The target was the COR domain of the probable serine/threonine-protein kinase roco6 from Dictyostelium discoideum.

Target sequence: PELYLKLEKLIIKKRSTLVPPVLTWQSFSQMVLSNLDFHDEIHVKVATKALVPLGSISFFDEPGLDQYVFLDPQWLTGVFSSIITTKHKFIKDGVLKKSDLYQIWKPPHFIEDEGLHSLLINLLERFELMFPLDS

Starting minibinder sequence: LNSQLNSPYLMFGVNDERNETKGMSRSGTIKKIAQFFKERAKKLPEMRGILKGLLKTFMVDNFRPEIDAAGGDAAAAEAEVRAAADAAFDA

Here is the predicted structure of the unmutated complex.
């Protein structure tokens, strides 16, 4: 209980210094283990997952989605909102050319990591918000 | 099958859903689009908050001309759209 409050405070502190507010799971877990008295990575994961429903952090503990921790869920909402809109310069009749994501997700979103880019696409597909179009 | 793996095009079903709202009331539009996001929230409950936020942003964007037409009352008009979207999502 006290340890989880400390974890939340650490997340909030780190969030303010990161652009984008995203860490790999490895970097996040190492940061937590270096700063707080967690036993191991498994203990960190359990605590992190406990904070997800509270809205303090976003993390998806599923194969293919568990490589990144989103320290600011509002940032993630903003990223998705950049393409889930009523009308968009790059989206015509609900269809987006995949290469245009690099234009949309440039600063201020700062999504330049290919691994993060791929994960965000996987998330959108998992939610059936987006899917590849057979041409 | 290989065309799906490397397709250069992505489709967003919410835009089709929005097109089906033409001629509907504001309330009917919000309820229909809310249902789109609610159905998706069932698949991954940890994303429920993010999907609710997306719905609210999408509805404000959809009703932007009406909100801007309120002039000095635009902030209140936007708040009404956000509240209606929030209620429809939680219904």

Nothing was measured in a lab: every structure and every effect on binding was a computed prediction.

## Variant 1: positions 4 and 58

Gln4→Tyr + Phe58→Asn was predicted to impair binding. Binder Gln4 had only grazed the target, and tyrosine found no steady contact. In binder helix 3, Phe58 had rested against target Ile84, Thr85 and Thr86, which the smaller, polar asparagine hardly reached. That lost packing may have contributed, but neither mutation was tested alone. The starting design remained the parent sequence.

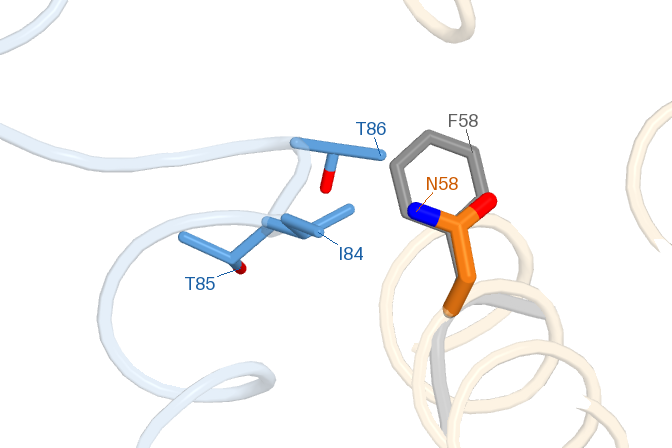
Binder Phe58→Asn beside target Ile84, Thr85 and Thr86, with the old side chain gray, the new one orange and target residues blue. The close-ups each come from a single predicted structure, whose polar contacts are dashed; the description keeps to bonds found in a majority of the models.

## Variant 2: positions 8 and 43

The Pro8→His + Lys43→His variant was expected to bind less strongly and was dropped. The binder shifted, placing His8 against target Val95, Lys97 and Leu133, where binder Tyr9 had been. In helix 2, His43 lost the lysine's salt bridge to target Glu128, plausibly a cost of using a shorter, mostly uncharged side chain.

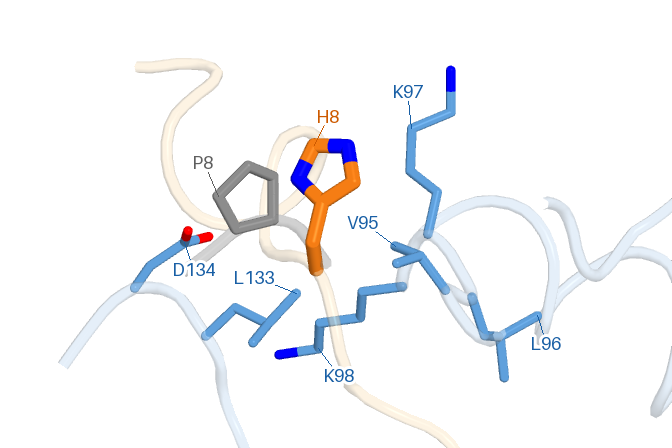
Binder Pro8→His with target Val95, Lys97, Lys98 and Leu133.

## Variant 3: positions 7 and 58

Carrying Ser7→Met + Phe58→Asn, the binder roughly matched the parent sequence in predicted affinity. In the N-terminal loop, Met7 packed against target Leu133 where serine had hydrogen-bonded to its backbone. Binder Asn58 again gave up the ring's packing, but this time bonded to the backbone of target Ile84. Either new contact might have compensated. Neither mutation was kept.

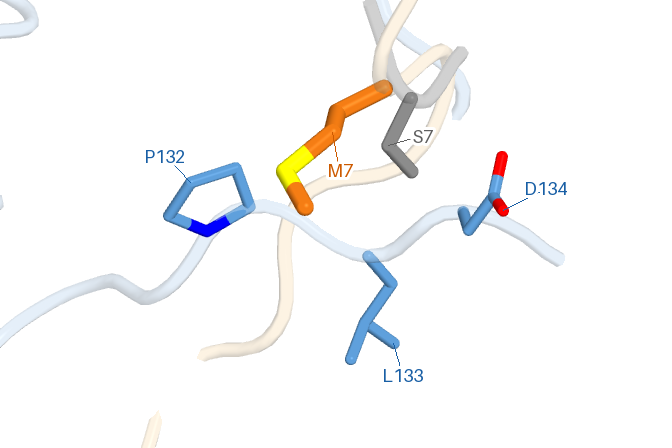
Binder Ser7→Met near target Pro132, Leu133 and Asp134.

## Variant 4: positions 10 and 50

With Leu10→Glu + Ile50→Leu, the modelled complex was about as tight as before. Leu10, in the binder's strand, had paired its backbone with target Leu96 and touched Lys98 and Met130. Glu10 instead bonded to target Gly94 in a shifted arrangement, so the tie did not show that glutamate suited the original site. Binder Leu50 retained target Leu76 and Phe80 but lost Thr77. The parent sequence stayed.

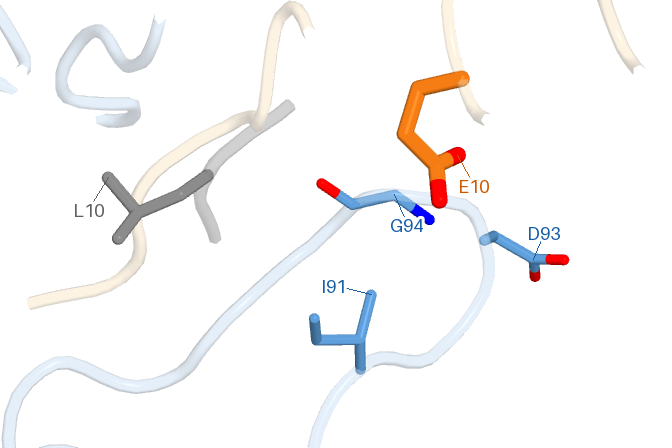
Binder Leu10→Glu near target Ile91, Asp93 and Gly94, with the old binder superimposed on the new pose.

## Variant 5: positions 44 and 49

All told, the Leu44→Phe + Gly49→Leu variant was predicted to bind far more strongly. In the loop between binder helices 2 and 3, Leu44 had touched target Phe60 and Phe127, whereas the broader ring lay across Arg126, Phe127 and Glu128. Binder Leu49 only brushed target residues Val52 to Gly55, but replacing flexible glycine may have steadied helix 3. The two contributions could not be separated, and both mutations entered the parent sequence.

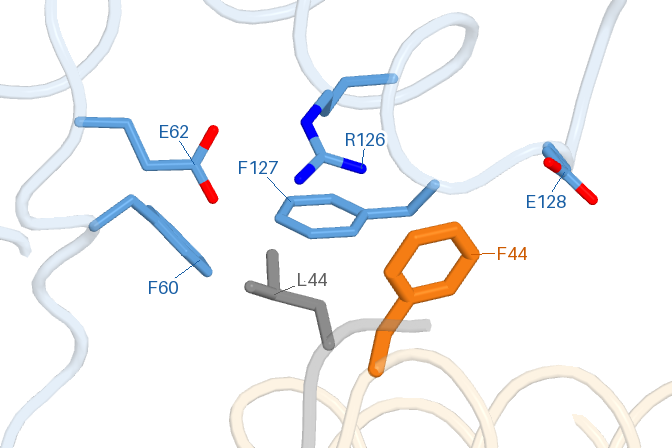
Binder Leu44→Phe among target Phe60, Arg126, Phe127 and Glu128.

## Variant 6: positions 15 and 46

The binder was changed by Asn15→Thr + Glu46→Leu, and predicted binding weakened. In helix 1, Thr15 lost the asparagine's hydrogen bond to target Gly94. Binder Leu46 removed a negative charge near target Glu62, but left Phe60 and Phe127 for Pro53, while binder Ile50 came away from target Leu76 and Phe80. These losses apparently outweighed any relief from repulsion, and the pair was discarded.

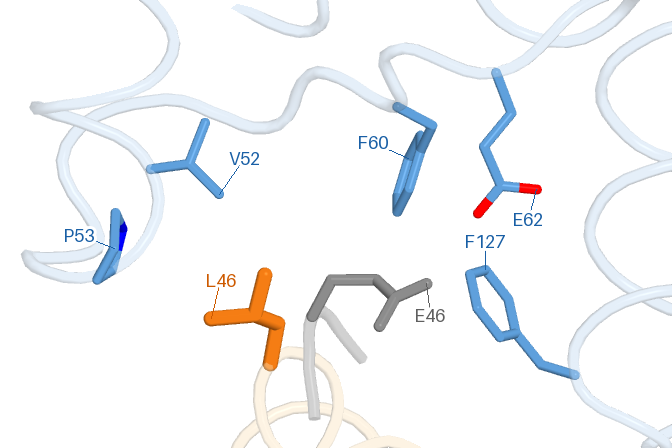
Binder Glu46→Leu with target Pro53, Phe60, Glu62 and Phe127.

## Variant 7: positions 8 and 9

Pro8→Asp + Tyr9→His hardly moved predicted binding and was not adopted. The two positions kept their backbone hydrogen bonds to target Lys98 and Leu133, respectively, and the histidine ring still covered target Val95, Lys97 and Leu133. Backbone pairing can survive a change of side chain, which probably explained the tolerance.

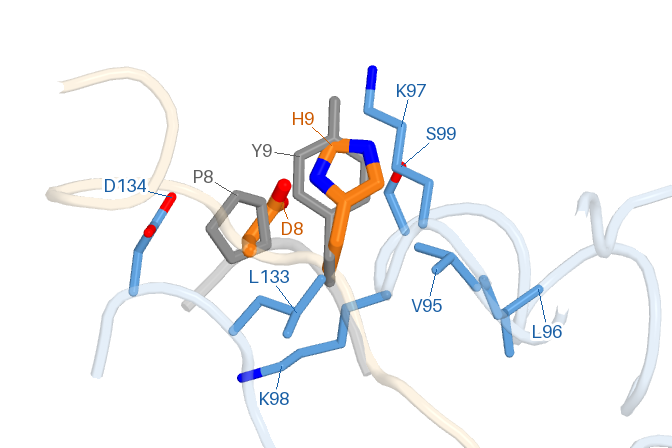
Binder Pro8→Asp + Tyr9→His beside target Val95, Lys97, Lys98 and Leu133.

## Variant 8: positions 9 and 43

The Tyr9→Trp + Lys43→Tyr variant was expected to bind less strongly, so the parent sequence stood. Binder Trp9 preserved most of the tyrosine's contacts. Tyr43, however, could not replace the salt bridge to target Glu128, and binder Phe44 also lost touch with that residue. Together with variant 2, this suggested that the charge of Lys43 mattered.

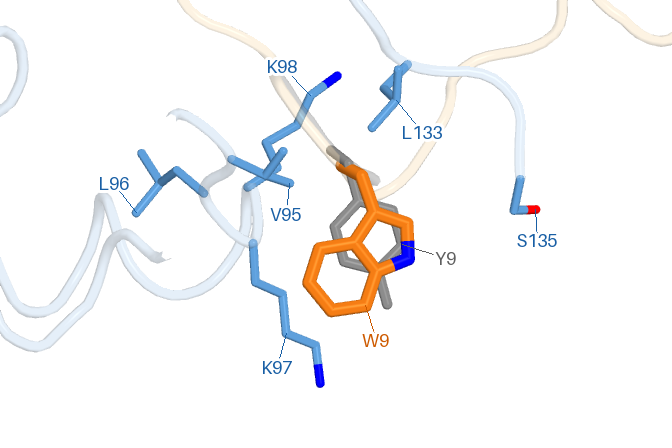
Binder Tyr9→Trp with target Val95, Lys97, Leu133 and Ser135.

## Variant 9: positions 11 and 40

Carrying Met11→Phe + Arg40→Phe, the binder formed a far weaker predicted interaction. It settled differently: position 11 abandoned its backbone pairing with target Phe131 to lie against His88, Ile91 and Gly94. In binder helix 2, Phe40 touched target Leu129 but lacked the arginine's salt bridge and hydrogen bond to Glu128. Disturbing two anchors at once probably accounted for the large drop. Both mutations were rejected.

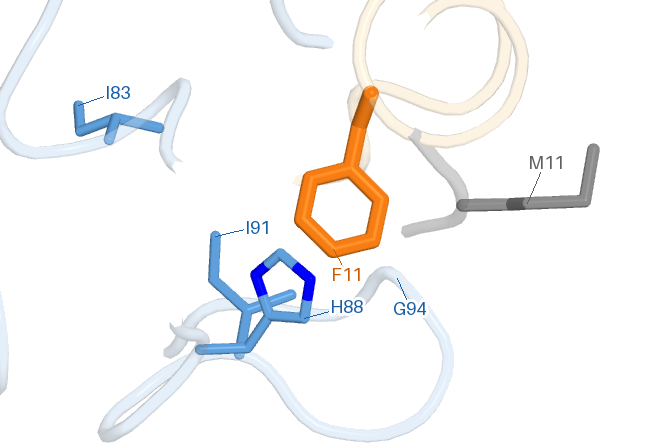
Binder Met11→Phe near target His88, Ile91 and Gly94, with the old binder superimposed on the new pose.

## Variant 10: positions 11 and 13

The complex with the Met11→His + Gly13→Pro variant was computed to be tighter. Binder His11 kept the pairing with target Phe131 and the contact with Leu133, while its polar ring added a hydrogen bond to the Gly94 backbone. Binder Pro13 exchanged glycine's backbone bond to target Leu129 for packing against Leu129 and Phe131, and may also have stiffened the start of helix 1. Both were carried forward.

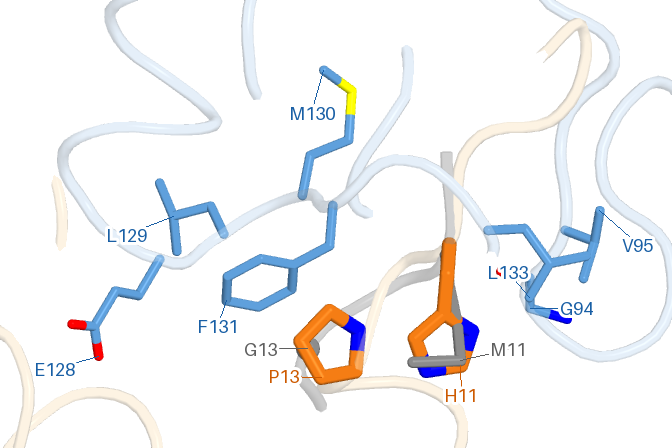
Binder Met11→His + Gly13→Pro with target Gly94, Leu129, Phe131 and Leu133.

## Variant 11: positions 8 and 9

On the updated parent sequence, Pro8→Asp + Tyr9→His made no real difference to predicted binding. The backbone bonds to target Lys98 and Leu133 persisted, as did the ring packing at binder position 9. Asp8 now sat near the like-charged target Asp134, without an evident net penalty. The pair was again left out.

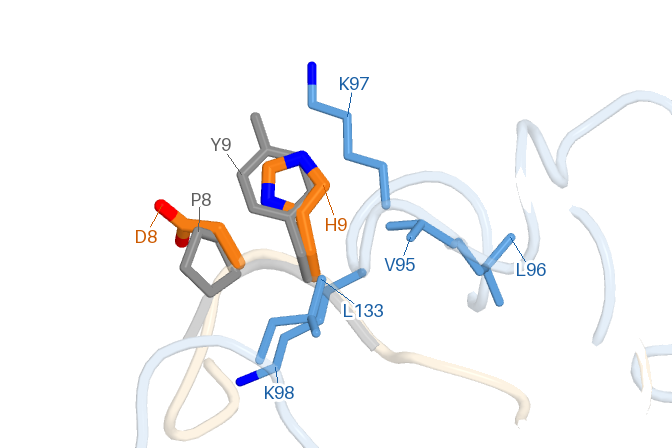
Binder Pro8→Asp + Tyr9→His alongside target Val95 to Lys98 and Leu133.

## Variant 12: positions 36 and 46

The binder was changed by Phe36→Gly + Glu46→Tyr, and a large predicted impairment followed. The contacts of Tyr46 did not explain it: the ring retained target Phe60 and Phe127 and hydrogen-bonded to Glu62. Binder Phe36 had only skimmed the target, but glycine may have loosened helix 2, consistent with binder Lys43 and Phe44 losing their packing against target Glu128. Neither mutation was retained.

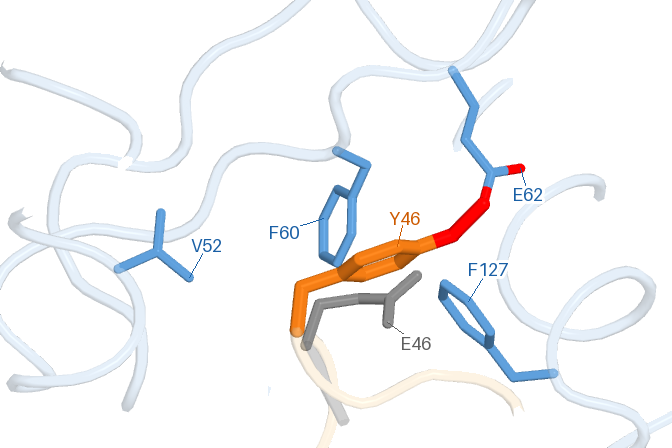
Binder Glu46→Tyr among target Val52, Phe60, Glu62 and Phe127.

## Variant 13: positions 15 and 51

Asn15→Phe + Leu51→Tyr slightly improved predicted binding. Binder Asn15 had touched only target Gly94, whereas phenylalanine also reached Ile84, Thr85 and Ile91. In helix 3, Tyr51 stayed against target Leu129 and added a hydrogen bond to the Phe127 backbone. Losses elsewhere, including the salt bridge from binder Asp61 to target Lys87, may have limited the gain. Both mutations joined the parent sequence.

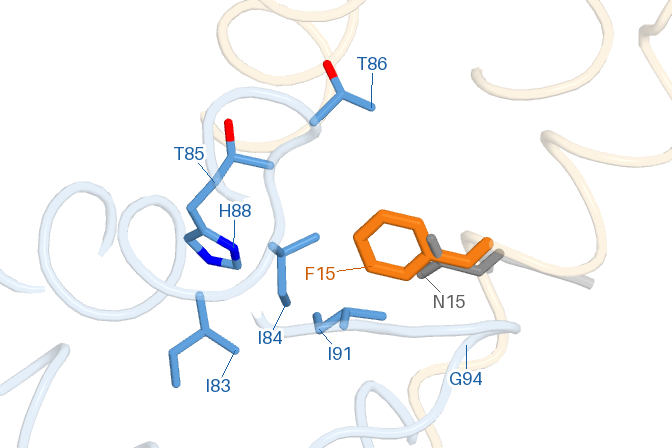
Binder Asn15→Phe with target Ile84, Thr85, Ile91 and Gly94.

## Variant 14: positions 10 and 61

The Leu10→Asp + Asp61→His variant was expected to bind about as strongly and was not kept. Binder Asp10 preserved the pairing with target Leu96 and gained a salt bridge to Lys98, but approached the negative Glu125. Binder His61 rested on target Thr85 without the former hydrogen bonds to Thr85 and Thr86. Gains and losses may have cancelled.

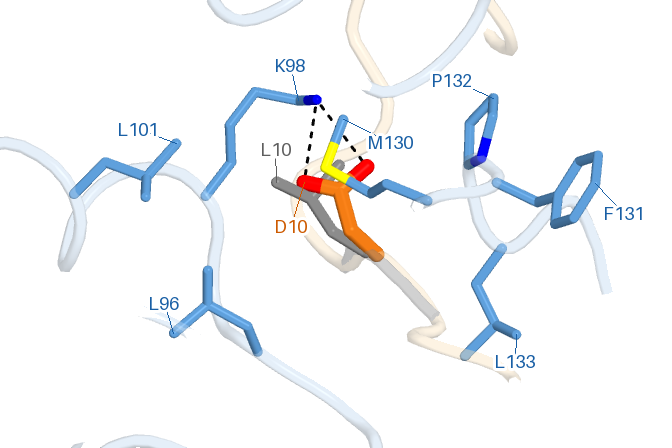
Binder Leu10→Asp near target Leu96, Lys98, Met130 and Pro132.

## Variant 15: positions 12 and 18

Carrying Phe12→Leu + Arg18→Leu, the binder roughly equalled the parent sequence in modelled affinity and did not replace it. Leu12 no longer reached target Ile83 or Ile84, but kept Ile91, Leu96, Met130 and the backbone bond to Gly94. A smaller hydrophobic residue thus seemed adequate for this patch. Binder Leu18 retained only a faint contact with target Thr86.

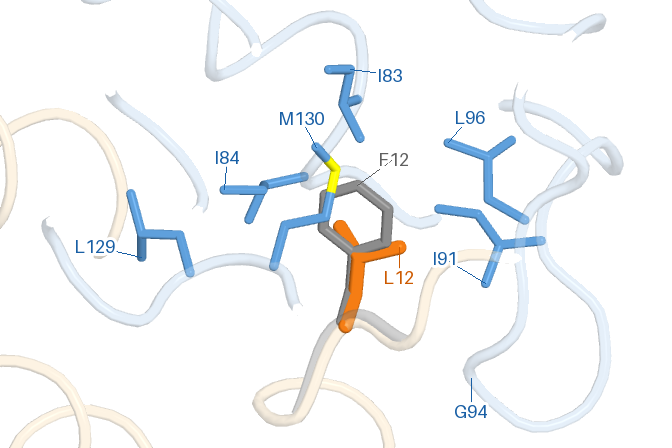
Binder Phe12→Leu among target Ile83, Ile84, Ile91, Leu96 and Met130.

## Variant 16: positions 16 and 58

With Asp16→Arg + Phe58→Tyr, the complex was predicted to be about as tight. Binder position 16 only grazed target Asp93 with either charge, perhaps too loosely for the reversal to matter. Binder Tyr58 covered target Ile84, Thr85 and Thr86 just as phenylalanine had. The parent sequence was unchanged.

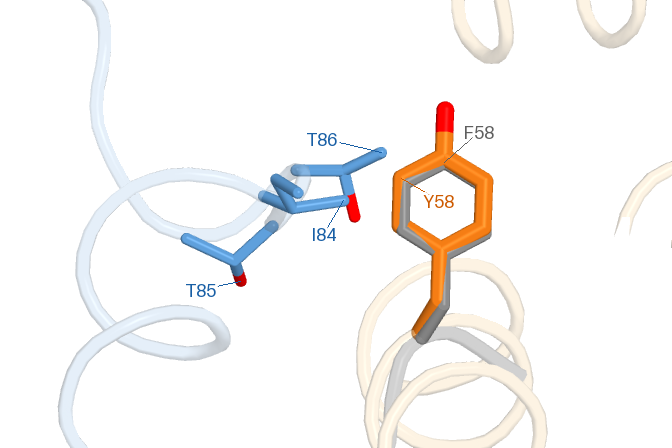
Binder Phe58→Tyr beside target Ile84, Thr85 and Thr86.

## The resulting design

The best design combined Met11→His + Gly13→Pro + Asn15→Phe + Leu44→Phe + Gly49→Leu + Leu51→Tyr. It was predicted to bind far better than the start, with a confidently modelled interface.

Final sequence: LNSQLNSPYLHFPVFDERNETKGMSRSGTIKKIAQFFKERAKKFPEMRLIYKGLLKTFMVDNFRPEIDAAGGDAAAAEAEVRAAADAAFDA

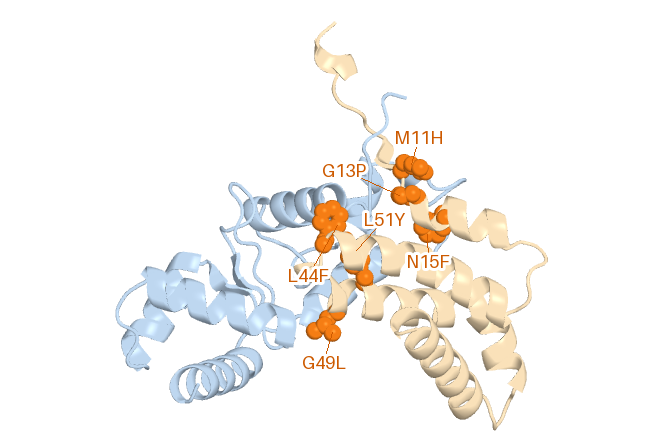
The whole final complex, with the target pale blue, the binder pale orange and side chains that differ from the start as orange spheres.

## What the predictions favored

Because mutations came in pairs, preferences at single positions remained inferences. The predictions favored a binder whose residues 8 to 12 made backbone bonds to target Gly94, Leu96, Lys98, Phe131 and Leu133. Side chains at binder positions 8 to 10 had some latitude, while His11 with Pro13 improved the design. Phenylalanine or leucine at position 12 suited the hydrophobic patch around target Ile91, Leu96 and Met130, and aromatic rings at 15 and 58 covered target Ile84 and Thr85.

Around target Glu128, the favored binder offered positive Arg40 and Lys43 beside aromatic Phe44, which together with Leu49 brought the largest predicted gain. Helix 3 laid hydrophobic Met47, Ile50 and Leu54 across target Phe60, Leu76, Phe80 and Phe127, with binder Tyr51 adding a hydrogen bond.

The predictions argued against pairs that removed the charge at binder position 40 or 43, replaced Glu46 despite its like-charged neighbor, or put glycine at position 36 in helix 2. They also advised caution with phenylalanine at position 11, which accompanied a displaced strand.